# Designing a nanobody against a CASTOR ACT domain protein

The starting design is a 121-residue nanobody (VHH) modelled on a CASTOR ACT domain-containing protein from Campylobacterales, of which the sequence below may be one domain. Nothing here is measured in a lab: the structures and the verdict on each swap both come from prediction.

Target sequence: MNLKLCNETFIIKRVDKNLKINLNNNIFCIVNEFDCLSLIEFASEHNTDKLKFRAFYIDNIFDFSQSGVLFEVLKPLKENNISVLVISAFSRDYIFVNELDYENAKNILKV

Starting nanobody: QVQLVESGGGLVQAGGSLRLSCTASGYDESFPQMAWYRQAPGKERELVAAITASGSTGYADSVKGRFTISRDNTKNTVSLQMDSLKPEDTAVYYCNAVGLPPGSVSLEDFWGQGTQVTVSS

A model of the two together, with the target as the first chain:
Amino acid sequence: MNLKLCNETFIIKRVDKNLKINLNNNIFCIVNEFDCLSLIEFASEHNTDKLKFRAFYIDNIFDFSQSGVLFEVLKPLKENNISVLVISAFSRDYIFVNELDYENAKNILKV
Amino acid sequence: QVQLVESGGGLVQAGGSLRLSCTASGYDESFPQMAWYRQAPGKERELVAAITASGSTGYADSVKGRFTISRDNTKNTVSLQMDSLKPEDTAVYYCNAVGLPPGSVSLEDFWGQGTQVTVSS
């Protein structure tokens, strides 16, 4: 399993569906949900009162025969009560964990 | 209908101890995170301590070594043991739980109504 680490720290927030958002260097992901916009942003020092996340990723390739790779990451995390959020993008699967769980997750995943 | 109910606040002399407790209802699973925040008059609400479902903890620098957060995942209960209390700890303490609703990538905060802690000098 070729699991890699993001150096960045993230926040996740919900905003009003009608808010105009300019895609910029601070935004990692936007999901246009039925009743809101969900944003994943890079954390800053001004986010001291927000829940923060760290991320692992798996490089995706155009080979759908490699089923179950994501499950191999998620199973041990679930078995250790580590909550995750997964974003599957074109190039990579990103697995987000609470920053408080990050060192434990690294140990469990042997990264 | 998630509800968080705090208890254990009150008046205590400096150097004393209190134990806050909070029970969450209306959520069928363990919350990914539970936490205590506090807000003193004229100040912004600040994080005091947080604990994840796996038991990992974090503390504000101002309370490290004096406060201990713990939780019971089967009851969705979080507690804050506060020792060596100082007048600066006087605040309303709020229980917080964070969950990811089905069909959303956005975390939702749930808050209690708060419990007053007053530390007299």

Numbering is sequential along each chain and follows no antibody scheme. In CDR1, P32 rests on target S83 and Q33 hydrogen-bonds to target N98. In CDR2, T52, S54 and S56 each hydrogen-bond to target D101, on a helix. In CDR3, V98 and L107 lie against target L51 and F53 respectively, while S106 leans on target R14 and E108 forms a salt bridge with it.

Each round tests swaps on the parent, the best design so far.

## The strand face around target F53

Round 1 makes S106Q and L107I, and ranks level with the parent. Q106 leans on target R14 as the serine does, while I107 keeps target F53 and adds target I12. Binder L100 also settles on target L85. The added contact brings no clear benefit, and neither swap is kept.

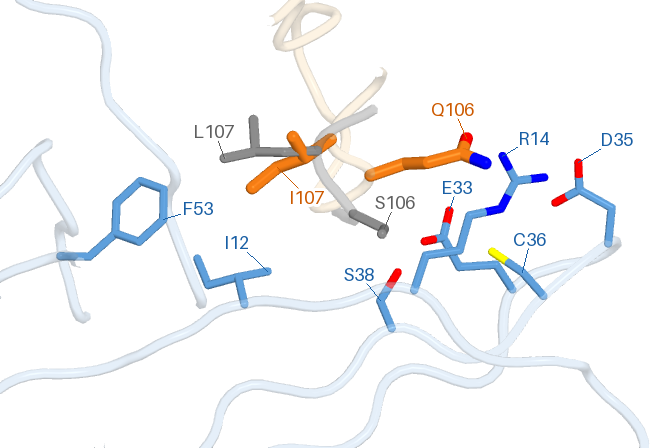
S106Q and L107I near target I12, R14 and F53, with old side chains in gray, new ones in orange and target residues in blue. Throughout, dashed lines are the polar contacts of just the one model drawn; some don't hold up in repeat predictions, and the text doesn't count them.

Round 2 pairs P32L with L100F and comes out ahead in the prediction. L32 keeps the proline's contact with target S83 and also reaches target F53. F100 grazes target L85, where the leucine has no steady partner. Elsewhere, S106 gains a hydrogen bond to target S38 and L107 meets target I12. Larger nonpolar side chains plausibly cover this greasy face better, though neither swap can be credited alone. Both carry forward.

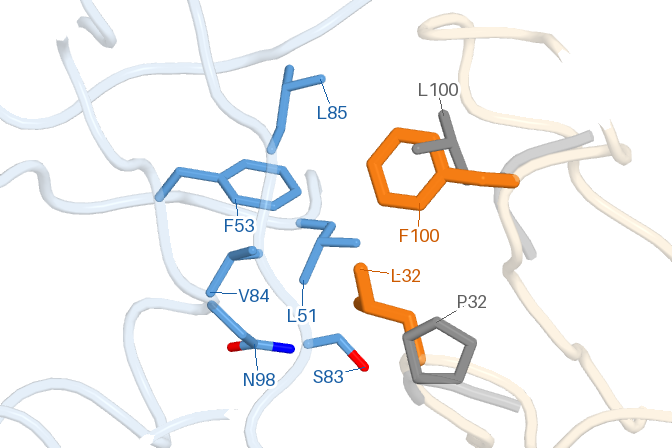
P32L and L100F with target L51, F53, S83 and L85.

## The D101 helix and the R14 strand of the target

With S54A and E108D, round 3 outperforms the parent in silico. A54 gives up the serine's hydrogen bond to target D101, keeps the backbone bond to target N81, and shifts its packing from there to target I82. D108 holds the salt bridge to target R14 with a shorter side chain. A methyl may suit the isoleucine, or the less flexible acid may suit the arginine; the round cannot separate these. Both swaps join the parent.

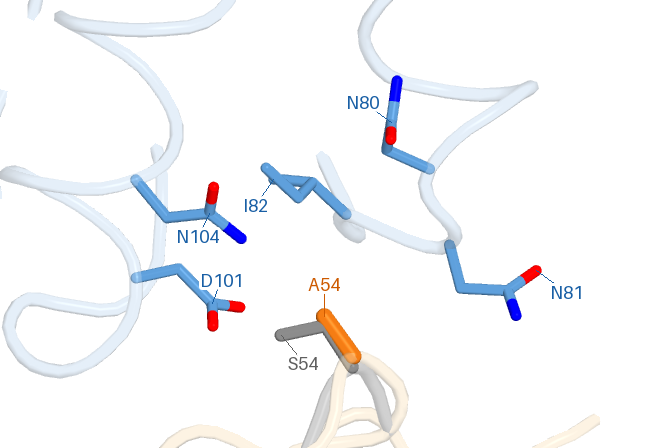
S54A beside target N81, I82 and D101.

Round 4 tries S56T and S106T, and ranks lower. T56 still bonds to target D101 and adds target N104, but loses the bond to the backbone of target L100. T106 trades its bond to target S38 for contact with target C36. Nearby, S104 lets go of target E33 and V105 of target V31, suggesting that the branched threonine shifts CDR3. The pair is dropped, with the blame unresolved.

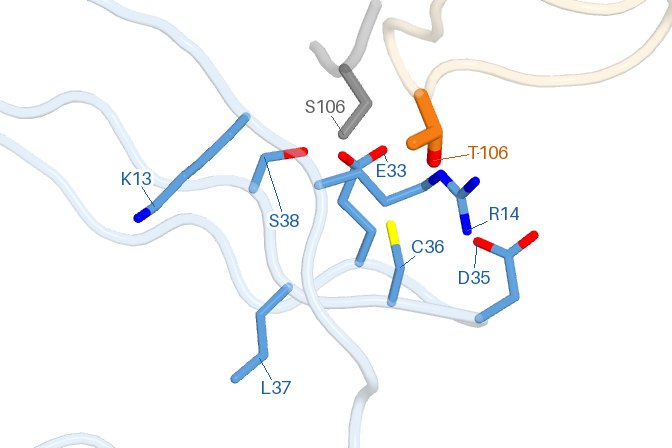
S106T among target R14, C36 and S38.

## The surface near target L85

Round 5, F100Y with S104N, underperforms in silico. Y100 sits more firmly on target L85 than the phenylalanine does, but binder N104 only brushes target R14 and E33, losing the serine's hydrogen bond to the latter. One possible cost is bringing a hydroxyl to a nonpolar surface. The parent stands.

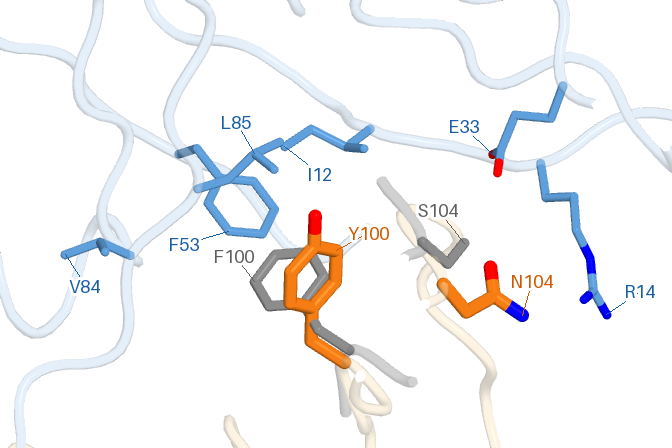
F100Y and S104N with target R14, E33, V84 and L85.

Round 6 combines G58Y with F100Y and comes out behind in the prediction. Y58 lies against target L100, which the glycine hardly reaches, while Y100 only skims target L85. L32 loses target L51 and F53, and S104 loses its bond to target E33. Neither swap is kept. F100Y is the common suspect in this round and the previous one, although neither isolates it.

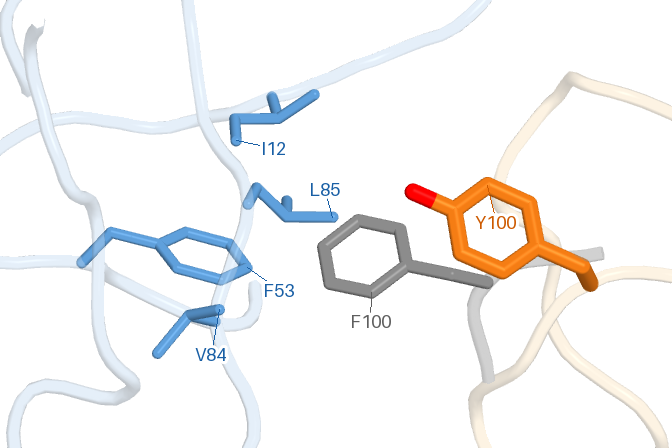
F100Y near target I12, F53, V84 and L85.

## CDR2 on the helix, CDR3 on the strands

Round 7 makes T52I and S106Y, and ranks far lower. In the parent, T52 nestles among target N98, L100 and D101 and bonds to that aspartate, while S106 bonds to target S38. The variant cannot be placed reliably on the target, so there are no new contacts to read. Losing the threonine hydroxyl or crowding in a tyrosine could each be responsible. Both are discarded.

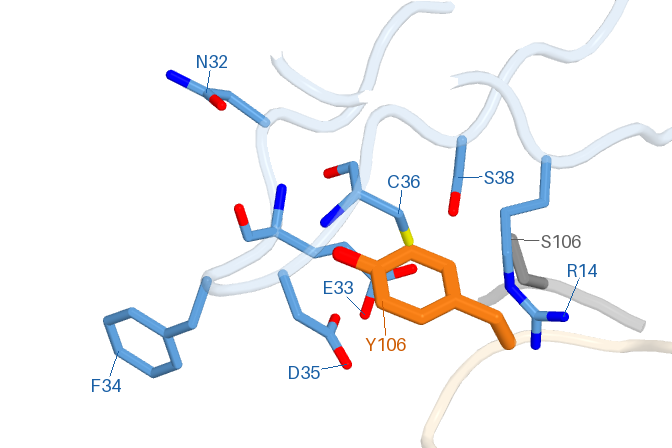
S106Y laid onto the parent's pose, near target R14, E33, C36 and S38.

Round 8 tests T52V and L107V, and falls far behind in the prediction. Valine mimics threonine's shape and touches the same target residues, but cannot hydrogen-bond to target D101. The bonds from S56 to target D101 and from A54 to target N81 also vanish, suggesting that the T52 hydroxyl positions the whole loop. The shorter V107 only grazes target I12, R14 and F53, which may add to the loss. The parent is retained.

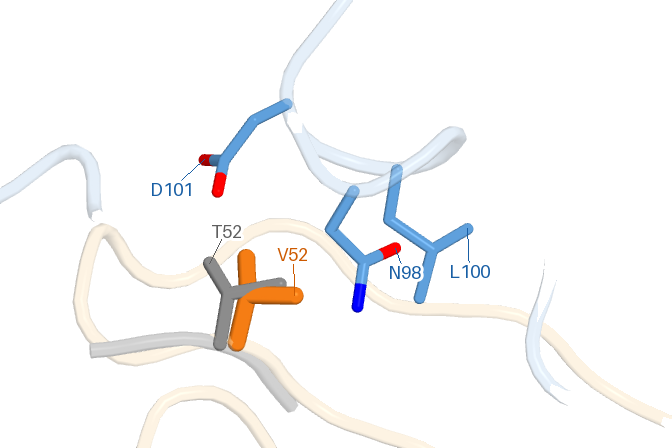
T52V against target N98, L100 and D101.

Round 9 makes S106G alone and roughly ties with the parent. Glycine gives up the packing on target R14 yet bonds to target S38 through its backbone. The serine side chain therefore looks dispensable, though the parent keeps it.

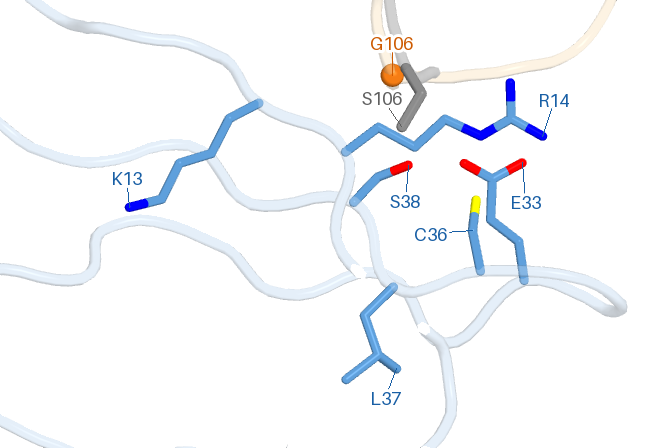
S106G beside target R14, C36 and S38.

In round 10, T52N with D108N underperforms by a wide margin in silico. No dependable binding arrangement emerges. Asparagine at 52 is polar but may not reproduce threonine's fit at target D101, and at 108 it removes the charge that pairs with target R14. Either could matter, and neither is kept.

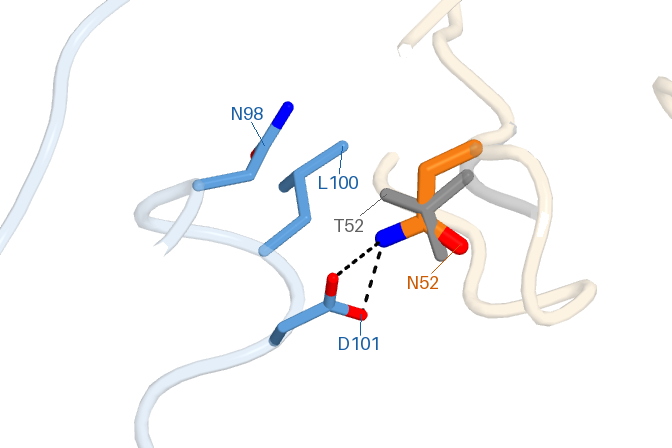
T52N with target N98, L100 and D101.

## Target L51, E33 and the helix edge

Round 11 pairs V98M with S106Q and ranks lower. M98 stays on target L51, and Q106 exchanges the bond to target S38 for bonds to target R14 and D35. Meanwhile L32 slips off target L51 and L107 off target I12. The lost packing may outweigh the new bonds, but the L32 contact also disappears harmlessly in round 9, so the explanation is incomplete. The parent stays.

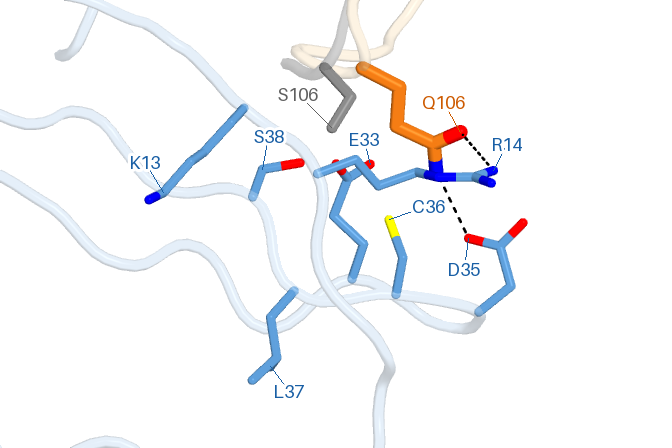
S106Q among target R14, D35, C36 and S38.

Round 12, S56A with S104Y, leaves the ranking about where it is. A56 still touches target L100 but loses the serine's hydrogen bonds, and Y104 lies against target E33 instead of bonding to it. S106 switches its bond from target S38 to R14. Neither replaced serine appears essential, unless the swaps offset each other. They are not adopted.

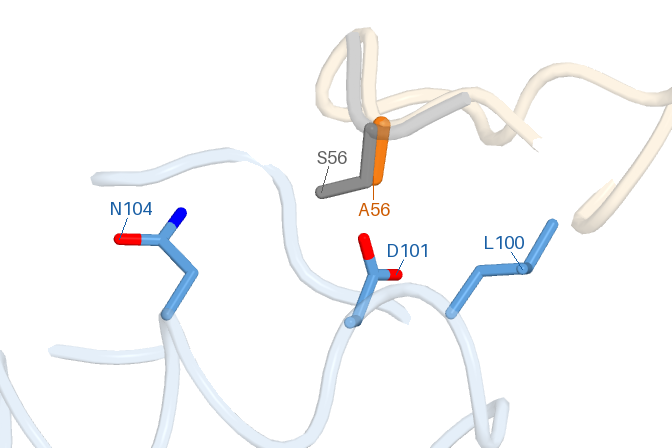
S56A near target L100, D101 and N104.

Round 13 tries V98W and S104H, and comes out about even. Tryptophan rests on target L51 as valine does, and H104 leaves target E33 for a faint touch on target D35. Q33 picks up target L51, while L32 and V105 lose packing. Position 98 seems to accept bulk without profiting from it, and the parent is unchanged.

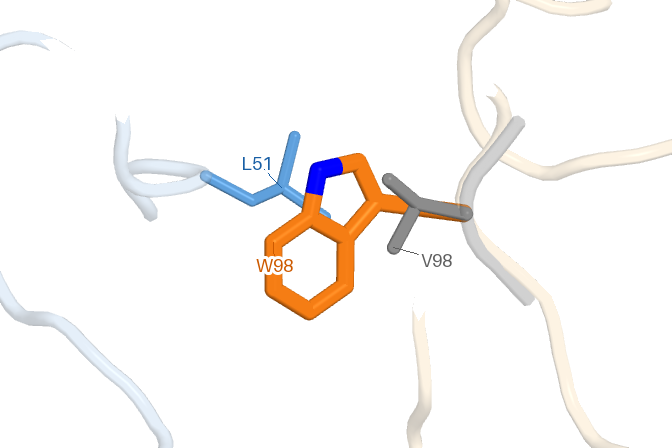
V98W against target L51.

Round 14 makes L32S and G58S, and performs much like the parent in silico. S32 loses target L51 and F53 and only brushes target S83. S58 gains a firmer contact with target L100, and F100 settles onto target S83 and V84. These gains may compensate, or the leucine may contribute little. Neither swap carries forward.

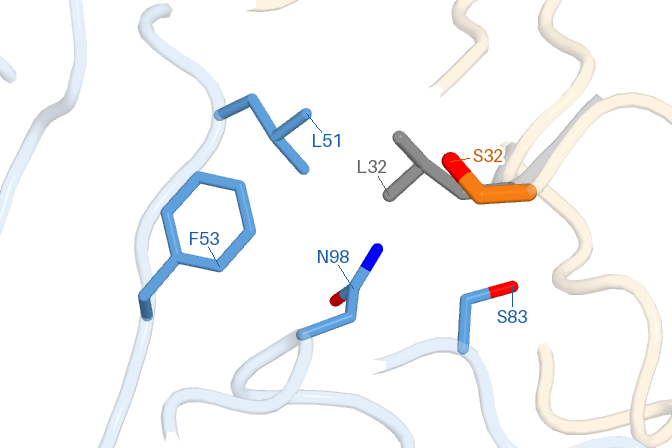
L32S with target L51, F53, S83 and N98.

## The target's aspartates, D35 and D101

Round 15 makes P101R alone and ranks higher. The proline scarcely reaches target R14, whereas the arginine forms a salt bridge with target D35, in a loop. This apparently outweighs placing a positive charge near target R14. Removing proline may also let CDR3 adjust: F100 closes onto target S83 and V84, while S106 loses its bond to target S38. R101 enters the parent.

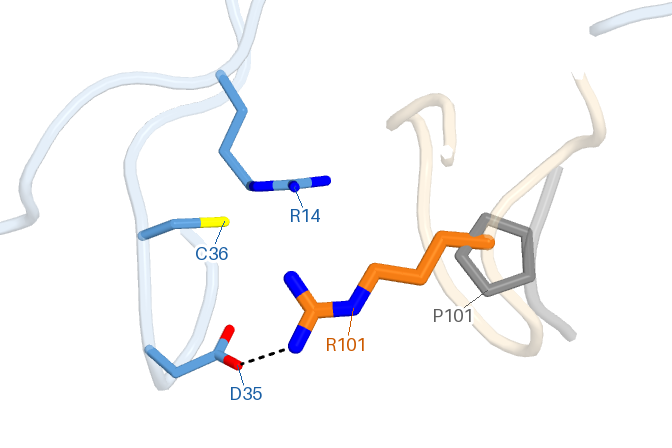
P101R near target R14, D35 and C36.

Round 16 tests S56N, with no real change in rank. N56 keeps its contact with target L100 and its bond to target D101, replacing the bond to the target's backbone with one to target N104. S106 loses a bond to target R14. It looks like an even trade, and S56 stays.

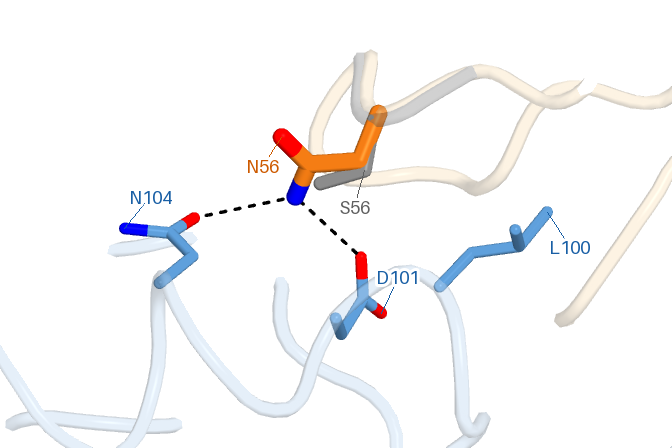
S56N beside target L100, D101 and N104.

## The whole interface

The best design is the one from round 15, carrying P32L, S54A, L100F, P101R and E108D. It ranks far above the start, and its interface is predicted with confidence.

Final nanobody: QVQLVESGGGLVQAGGSLRLSCTASGYDESFLQMAWYRQAPGKERELVAAITAAGSTGYADSVKGRFTISRDNTKNTVSLQMDSLKPEDTAVYYCNAVGFRPGSVSLDDFWGQGTQVTVSS

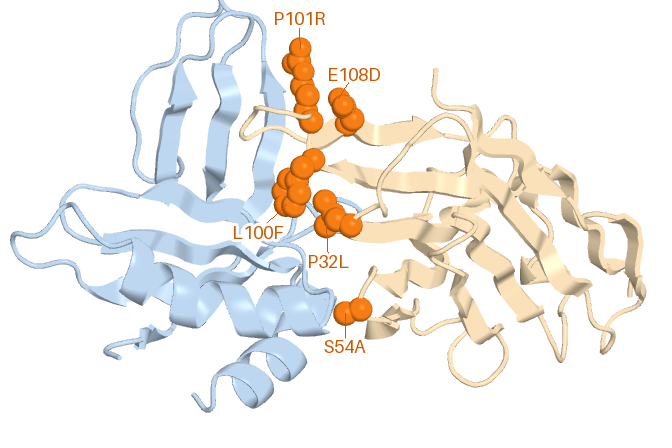
The final complex, with the target in pale blue, the binder in pale orange and side chains that differ from the start as orange spheres.

At the target's helix, the predictions favor threonine at binder position 52, bonded to target D101, with a small A54 whose backbone pairs with target N81. On the charged side, they favor arginine at 101 for target D35, the only gain traced to a single swap, and an acid at 108 for target R14.

Across the strands and adjoining loops, they favor nonpolar cover: F100 on target S83, V84 and L85, V105 among target V31, I40, L85 and I87, and leucine or isoleucine at 107 on target I12 and F53. L32 adds contact with target L51 and F53 but appears replaceable. Positions 56, 98, 104 and 106 also accept some substitutions, and extra hydrogen bonds there bring no evident reward.

The predictions argue most strongly against replacing T52, since every such variant falls far behind. They also caution against tyrosine at 100, threonine or tyrosine at 106, a shorter side chain at 107 and a neutral one at 108. All of these warnings rest on paired swaps, so each is an inference.